# Nanobody mutations against the Uup C-terminal domain

The target was an ABC transporter Uup C-terminal domain-containing protein from Bacilli.

Target sequence: MNELQYENNLVLLGQLRDQLQRLEETDYMTAYYKGYSASGATLEEIKAELQMLEAQIHKLEEELDDFEW

Starting nanobody, numbered sequentially along the chain: QVQLQESGGGLVQAGGSLRLSCKASGIVSSILMTTWYRQAPGKERELVALILRIGTTVTVDSVKGRFTISRDNVQNTVYLEMNNLKPEDTAVYYCNAQDKEGSDSYWGQGTQVTVSS

The two are predicted to dock like this:
């Protein structure tokens, strides 16, 4: 991974974290109280997607931590 | 038990457009996230865009406004629409599907995109 890729991956990490937070604050909460999110997803589906995003974030964090300057 | 087939790559002049397809077959109901990666010669594979089963998308800033990821659930196909292509977009493009366990479970064989100046 070169310096440009490193910087792009930092931006990507921020984007993934923002999406995770939005899903937790909106889709998860709506599905919890109403049974379905605005997109029609059930709480179980949203939990699975949150876990998927968390795994992708963790993978990217490890790649960034391994970067050699 | 998912098989992925990429298509739509090719040679295109700068400023041109291509639409890549990632067709899934097998037990496709298990797929929770589909991701497009690319790998240029001598570089590490990098994430380009992803789409969640619930419809959320993420596109990296370097291609934002030029590339769009989308999905057709009838055809079980995820697309990467690439517009205003630049020579730096030249790479082999791969799709990856991850199931509910969150592992890198399935990869396509890749499709070459070459953008001439």
């Amino acid at each position: 991974m070169n310096e440009l890729q490193y910087e792009n991956n930092l931006v990507l990490l921020g984007q993934l974290r923002d999406q995770l937070q939005r899903l937790e604050e909106t889709d998860y909460m709506t599905a919890y109280y109403k049974g379905y999110s605005a997109s029609g997803a059930t709480l179980e589906e949203i939990k699975a997607e949150l876990q998927m995003l968390e795994a992708q974030i963790h993978k990217l964090e490890e790649e960034l931590d391994d970067f050699e300057w | 038990q998912v098989q992925l087939q990429e298509s739509g790559g090719g040679l295109v002049q700068a400023g041109g457009s291509l639409r890549l397809s990632c067709k899934a077959s097998g037990i496709v109901s298990s797929i929770l996230m589909t991701t497009w990666y690319r790998q240029a010669p001598g570089k590490e594979r990098e994430l380009v865009a992803l789409i969640l089963r619930i419809g959320t998308t993420v596109t990296v800033d370097s291609v934002k406004g030029r590339f769009t990821i989308s999905r057709d659930n009838v055809q079980n196909t995820v697309y990467l629409e690439m517009n205003n292509l630049k020579p730096e977009d030249t790479a082999v493009y791969y799709c990856n599907a991850q199931d509910k366990e969150g592992s890198d479970s399935y990869w396509g064989q890749g499709t070459q995109v070459t953008v001439s100046s």

All structures and outcomes here were computed, with each effect judged by scoring a predicted interface, and none was confirmed by experiment.

## CDR1 and CDR3 around target M52

S30R/L32Q/E101A was predicted to improve binding over the starting nanobody. Binder L32 had rested against target A48, E49 and M52, whereas Q32 kept only M52, and positions 30 and 101 made no steady contact before or after. The gains appeared in CDR2: binder L52 reached target M52, and T56 and the I54 backbone hydrogen-bonded to target E49, although I54 left target L23. A better-seated CDR2 may explain the result, but no single mutation could be credited. This mutant became the parent sequence.

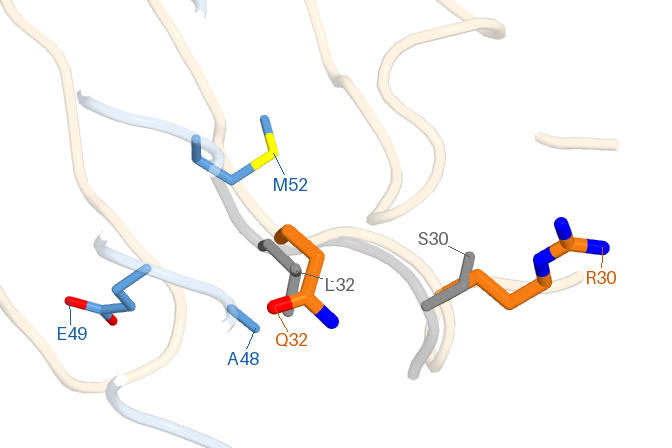
L32Q and S30R beside target A48, E49 and M52, with old side chains gray, new ones orange and target residues blue. Only one of the repeated predictions is pictured each time, with dashes for its possible hydrogen bonds; the text goes by what most predictions agree on, which may be fewer bonds.

R53W/Q98Y was strongly disfavored by the calculation. In the parent sequence, the R53 backbone hydrogen-bonded to target E49 and Q98 lay against target M52. The mutant could not be placed reliably, so its contacts offered no explanation.

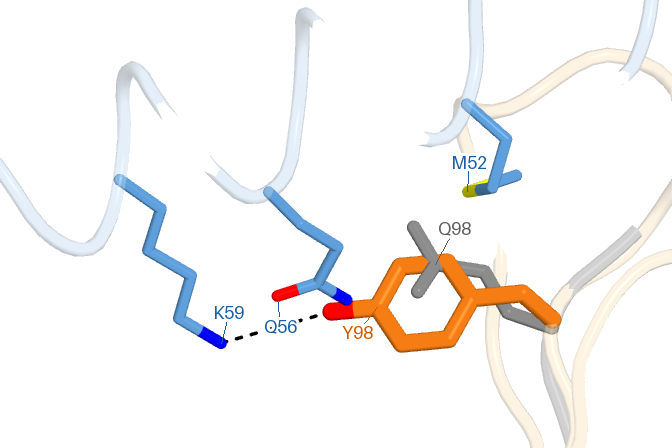
Q98Y with target M52, Q56 and K59.

## CDR2 between target Q19 and E49

With L52I/I54F, predicted binding was sharply reduced. Binder L52 had contacted target E49, M52 and L53, while I54 met target A41 and E49. No dependable complex emerged despite both replacements being hydrophobic, suggesting that side-chain shape mattered here.

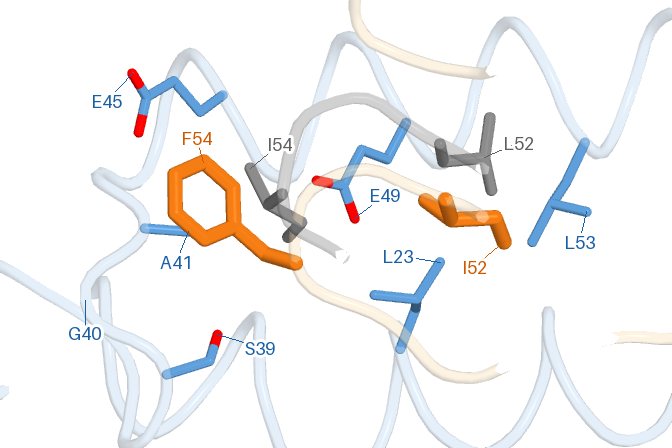
I54F and L52I near target L23, A41, E45, E49 and L53.

L52A/I54N/D99N was far inferior by the score, and its placement was uncertain. Shortening binder L52 and making I54 polar plausibly removed packing around target E49. Binder D99 had no steady contact to lose, though an indirect effect remained possible.

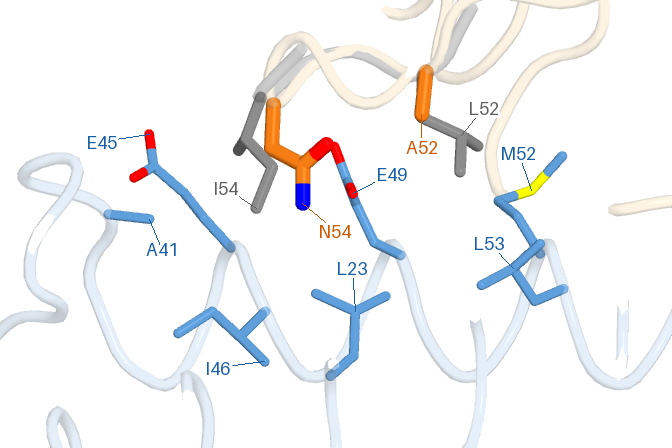
I54N and L52A overlaid on the parent pose, near target A41, E49, M52 and L53.

The calculation favored I54L/T56I/V58I. Binder L54 kept the contacts with target A41 and E49, including the backbone hydrogen bond, and added target E45 and I46. I56 gave up threonine's hydrogen bond to target E49 but touched L23 as well as Q19, and I58 added target Q15 to L16 and Q19. Broader nonpolar packing across the helices probably outweighed the lost bond. All three mutations entered the parent sequence.

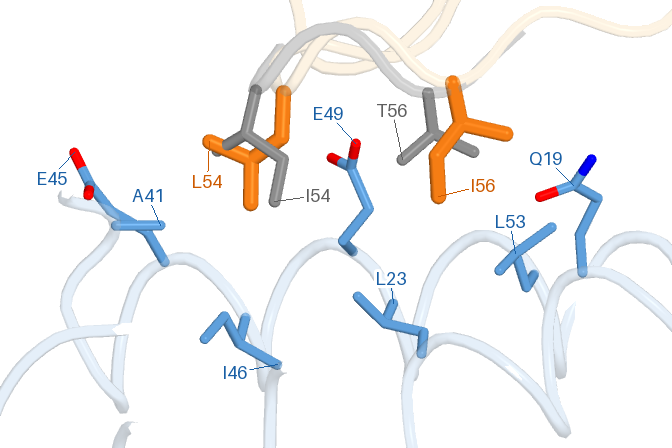
I54L and T56I among target Q19, L23, A41, E45, I46 and E49.

## Binder position 53 and CDR3

On this parent sequence, R53W/Q98Y left predicted binding essentially unchanged. Binder W53 retained the backbone bond to target E49 and added packing and a hydrogen bond with target E45. Binder R30 formed a salt bridge with target E44, and Q32 engaged target A48 and E49. Possibly offsetting these gains, Y98 lacked glutamine's hydrogen bond to target Q56, and A101 left target Q51. The pair was not kept, but its much milder outcome here showed how the surrounding sequence mattered.

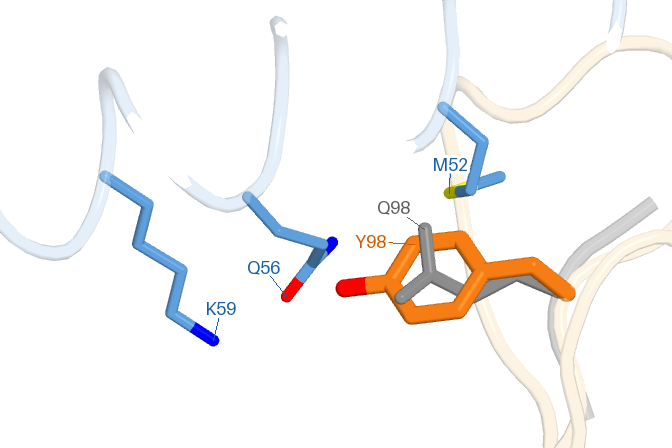
Q98Y beside target M52, Q56 and K59.

R53W/D99L was superior by the score and became the parent sequence. Binder W53 again packed against and hydrogen-bonded to target E45, as suits an indole with a broad face and an NH donor. The R30 salt bridge to target E44 reappeared, and Q32 touched target A48 and hydrogen-bonded to E49. Position 99 made no steady contact in either form. W53 with Q98 retained was a plausible source of the gain, although D99L could have contributed indirectly.

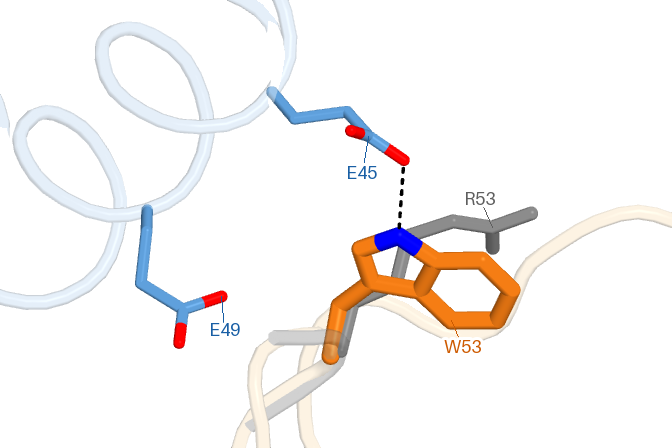
R53W with target E45 and E49.

## The loops around target E49 and M52

Q32Y/L50Y/L52V was predicted to impair binding severely and gave no trustworthy pose. Binder Q32 had hydrogen-bonded to target E49, L52 had packed beside it, and L50 had only grazed target L16. Added aromatic bulk or the shorter valine may have disturbed this arrangement.

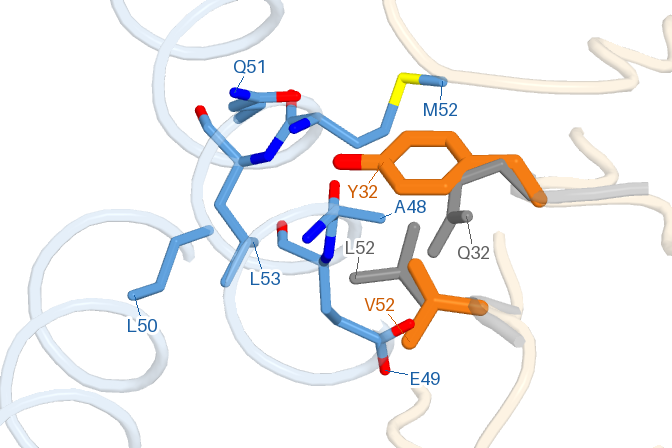
Q32Y and L52V overlaid on the parent pose, with target A48, E49, M52 and L53.

Predicted binding was greatly reduced for L50V/L52G/A101D, whose docking was unresolved. Glycine removed the side chain that had met target E49, M52 and L53, while aspartate put a charge where binder A101 had touched target Q51 and M52. Either could have been costly against this acidic target, as could trimming binder L50.

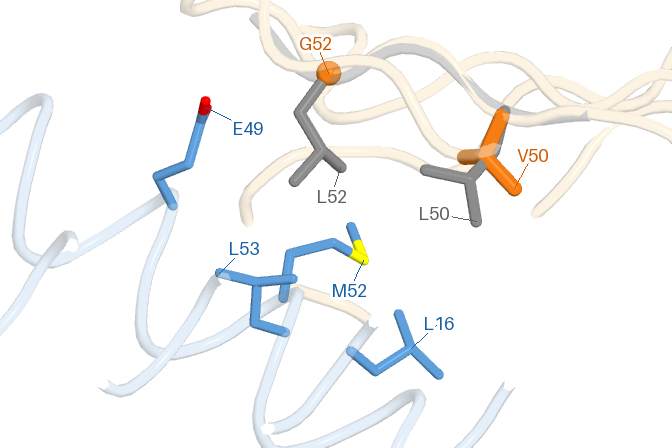
L52G and L50V superimposed on the parent pose, near target L16, E49, M52 and L53.

L54W/I56Y was heavily disfavored by the calculation. Binder L54 had fitted among target A41, E45, I46 and E49, and I56 lay against target Q19 and E49 in this parent sequence. Tryptophan may have been too large for the leucine's site, but no reliable structure was available to confirm it.

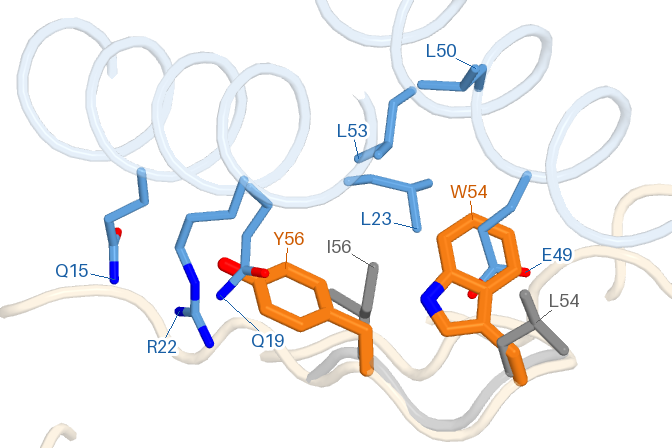
L54W and I56Y laid onto the parent pose, near target Q19, L23, E49 and L53.

By the score, Q32N/L54V/T57V was far inferior, and no clear binding mode emerged. Shortening binder Q32 and L54 preserved their chemistry but may have put their partners around target E49 out of reach. Binder T57 had only brushed target Q19.

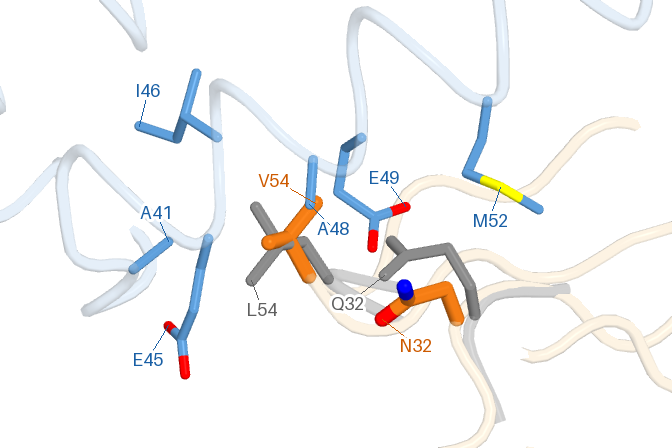
L54V and Q32N with target A41, E45, I46, A48, E49 and M52.

L52W/I56E/Q98M was predicted to impair binding greatly. The three original residues had together covered target Q19, E49, M52 and L53, and the mutant had no settled position. Repulsion between binder E56 and target E49 was one possible cause, and the bulk of W52 another.

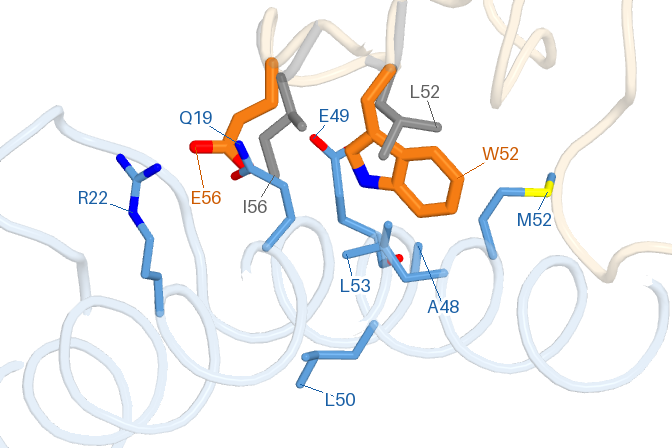
L52W and I56E overlaid on the parent pose, beside target Q19, E49, M52 and L53.

## CDR1 and CDR2 along target E44 to Q56

M33K/W53Y/I56Y was inferior by the score. Binder K33 stayed on target M52 and hydrogen-bonded to Q56, and Y56 bonded to the backbone of target Q15. However, Y53 lacked tryptophan's hydrogen bond to target E45, the R30 salt bridge disappeared, and binder L52 and I58 left target M52 and Q19, respectively. The new polar contacts apparently did not repay those losses.

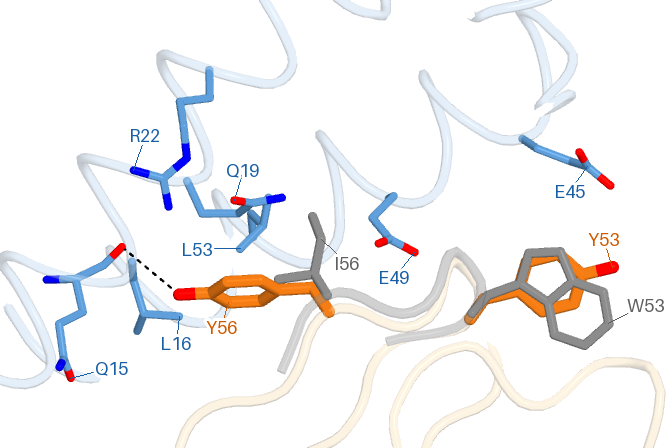
I56Y and W53Y near target Q15, Q19, E45 and E49.

The calculation strongly disfavored R30H/Q32W/A101I and could not place it with confidence. Mostly neutral histidine would poorly replace binder R30 in its salt bridge with target E44. The larger residues at 32 and 101 might also have crowded target M52, which both positions had touched.

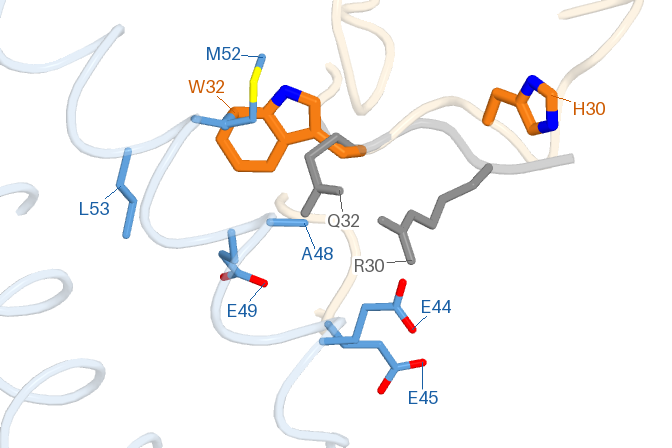
Q32W and R30H with target E44, E45, A48, E49 and M52.

For M33V/W53R/I56T, predicted binding was much reduced. Binder V33 kept target M52 but lost Q56, and R53 lost target E45 and scarcely reached E49. The R30 salt bridge and the Q32 contacts with target A48 and E49 also vanished, consistent with W53 helping to seat CDR1. A hydrogen bond from T56 to target Q19 evidently did not compensate.

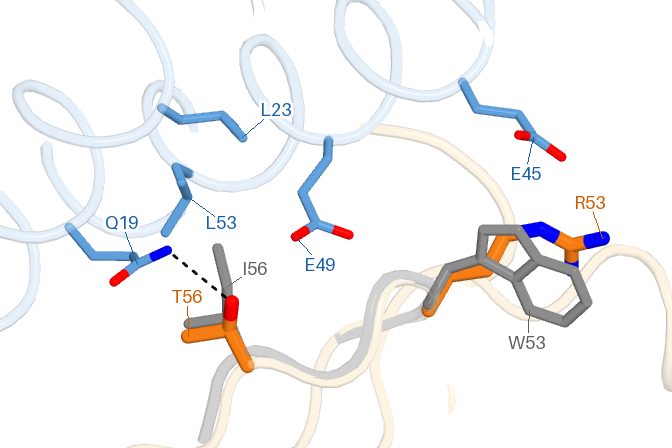
I56T and W53R beside target Q19, L23, E45 and E49.

## CDR2 facing target L16 and Q19

R30K/I56F/K100Y was about level with the parent sequence by the score and was not kept. Binder K30 paired with target E45 instead of E44, F56 stayed on target Q19, and position 100 remained marginal. Binder I58 exchanged target Q19 for L12, L52 left target M52, and T59 lost its backbone bond to target Q15. Either neighboring glutamate seemed a workable partner for a cation at 30.

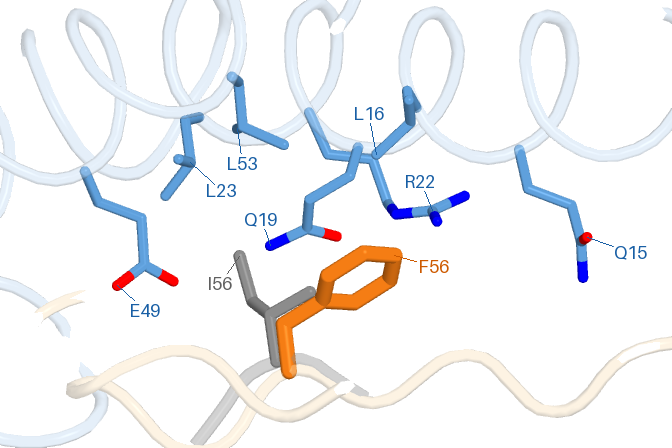
I56F among target Q15, L16, Q19, L23 and E49.

L50R/I56V/Q98R was strongly disfavored by the calculation and yielded no credible complex. The arginines replaced binder residues near target L16 and M52. Charge at these nonpolar spots may have been unsuitable despite the target's overall acidity, though I56V could not be excluded as a cause.

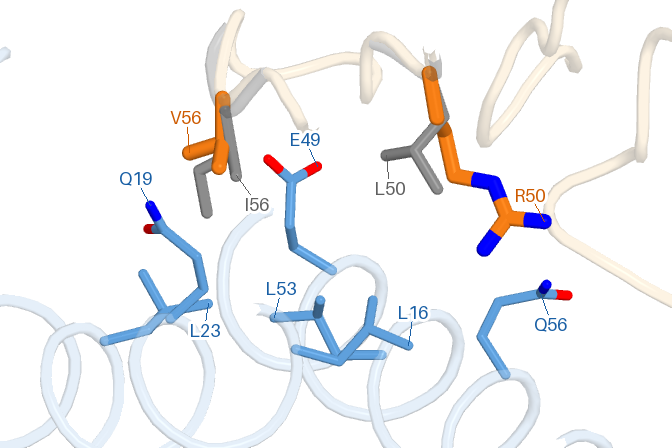
I56V and L50R superimposed on the parent pose, near target L16, Q19, L53 and Q56.

Predicted binding was roughly unchanged by L52Y/G55K/I56F, so the parent sequence stayed. Binder Y52 kept leucine's contacts, reached target L16 and hydrogen-bonded to target Q56, showing that a ring could fit there. K55 only skimmed target E49, and F56 retained target Q19. The gains may have been cancelled as binder Q32 lost target A48 and E49 and I58 lost target Q19.

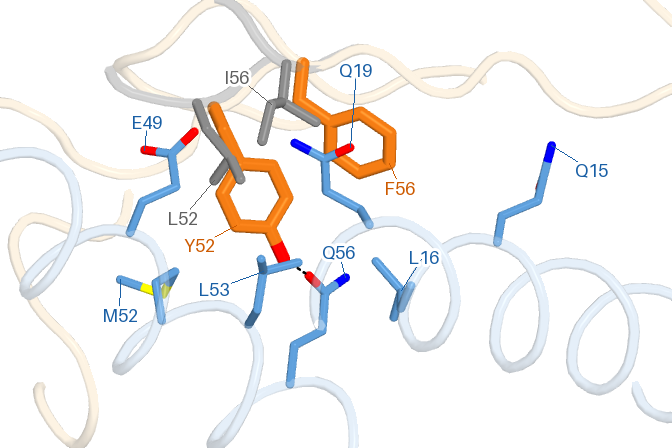
L52Y and I56F with target L16, Q19, E49, M52, L53 and Q56.

L52Y/I56P/A101E was far inferior by the score, with no reliable placement. Because Y52 had been tolerated, the other mutations were likelier causes. Proline could have distorted CDR2 where I56 met target Q19 and E49, and E101 brought negative charge to a contact with target Q51 and M52.

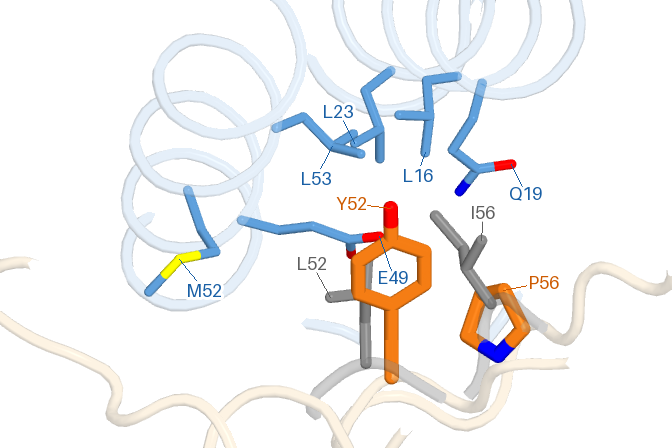
L52Y and I56P near target L16, Q19, E49 and M52.

## The whole interface

The best design carried S30R/L32Q/R53W/I54L/T56I/V58I/D99L/E101A. It was far superior to the starting nanobody by the score, and its interface was predicted with confidence.

Final sequence: QVQLQESGGGLVQAGGSLRLSCKASGIVSRIQMTTWYRQAPGKERELVALILWLGITITVDSVKGRFTISRDNVQNTVYLEMNNLKPEDTAVYYCNAQLKAGSDSYWGQGTQVTVSS

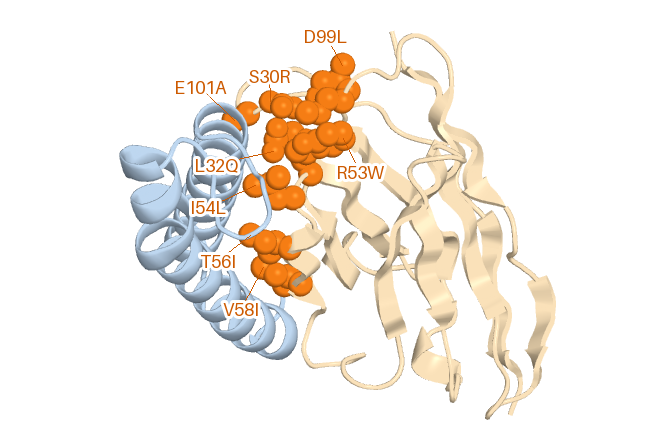
The final complex, with the target pale blue, the binder pale orange and side chains that differ from the start as orange spheres.

The predictions favor a hydrophobic CDR2 spread across the target's helices: leucine at binder 52 against target E49, M52 and L53, leucine at 54 against target A41, E45 and I46, and isoleucines at 56 and 58 around target Q19. Tyrosine at 52 and phenylalanine at 56 appear tolerable. At the acidic patch, they favor binder W53 on target E45, a cation at 30, and hydrogen bonds to target E49 from Q32 and the backbone at 53 and 54. Binder M33, Q98 and a small A101 surround target M52.

The predictions argue against shrinking binder 52 or 54, placing large rings at 32 or 54, replacing W53, putting proline or glutamate at 56, and adding charge at 50, 98 or 101. These cautions are inferences, since each comes from mutations made in combination.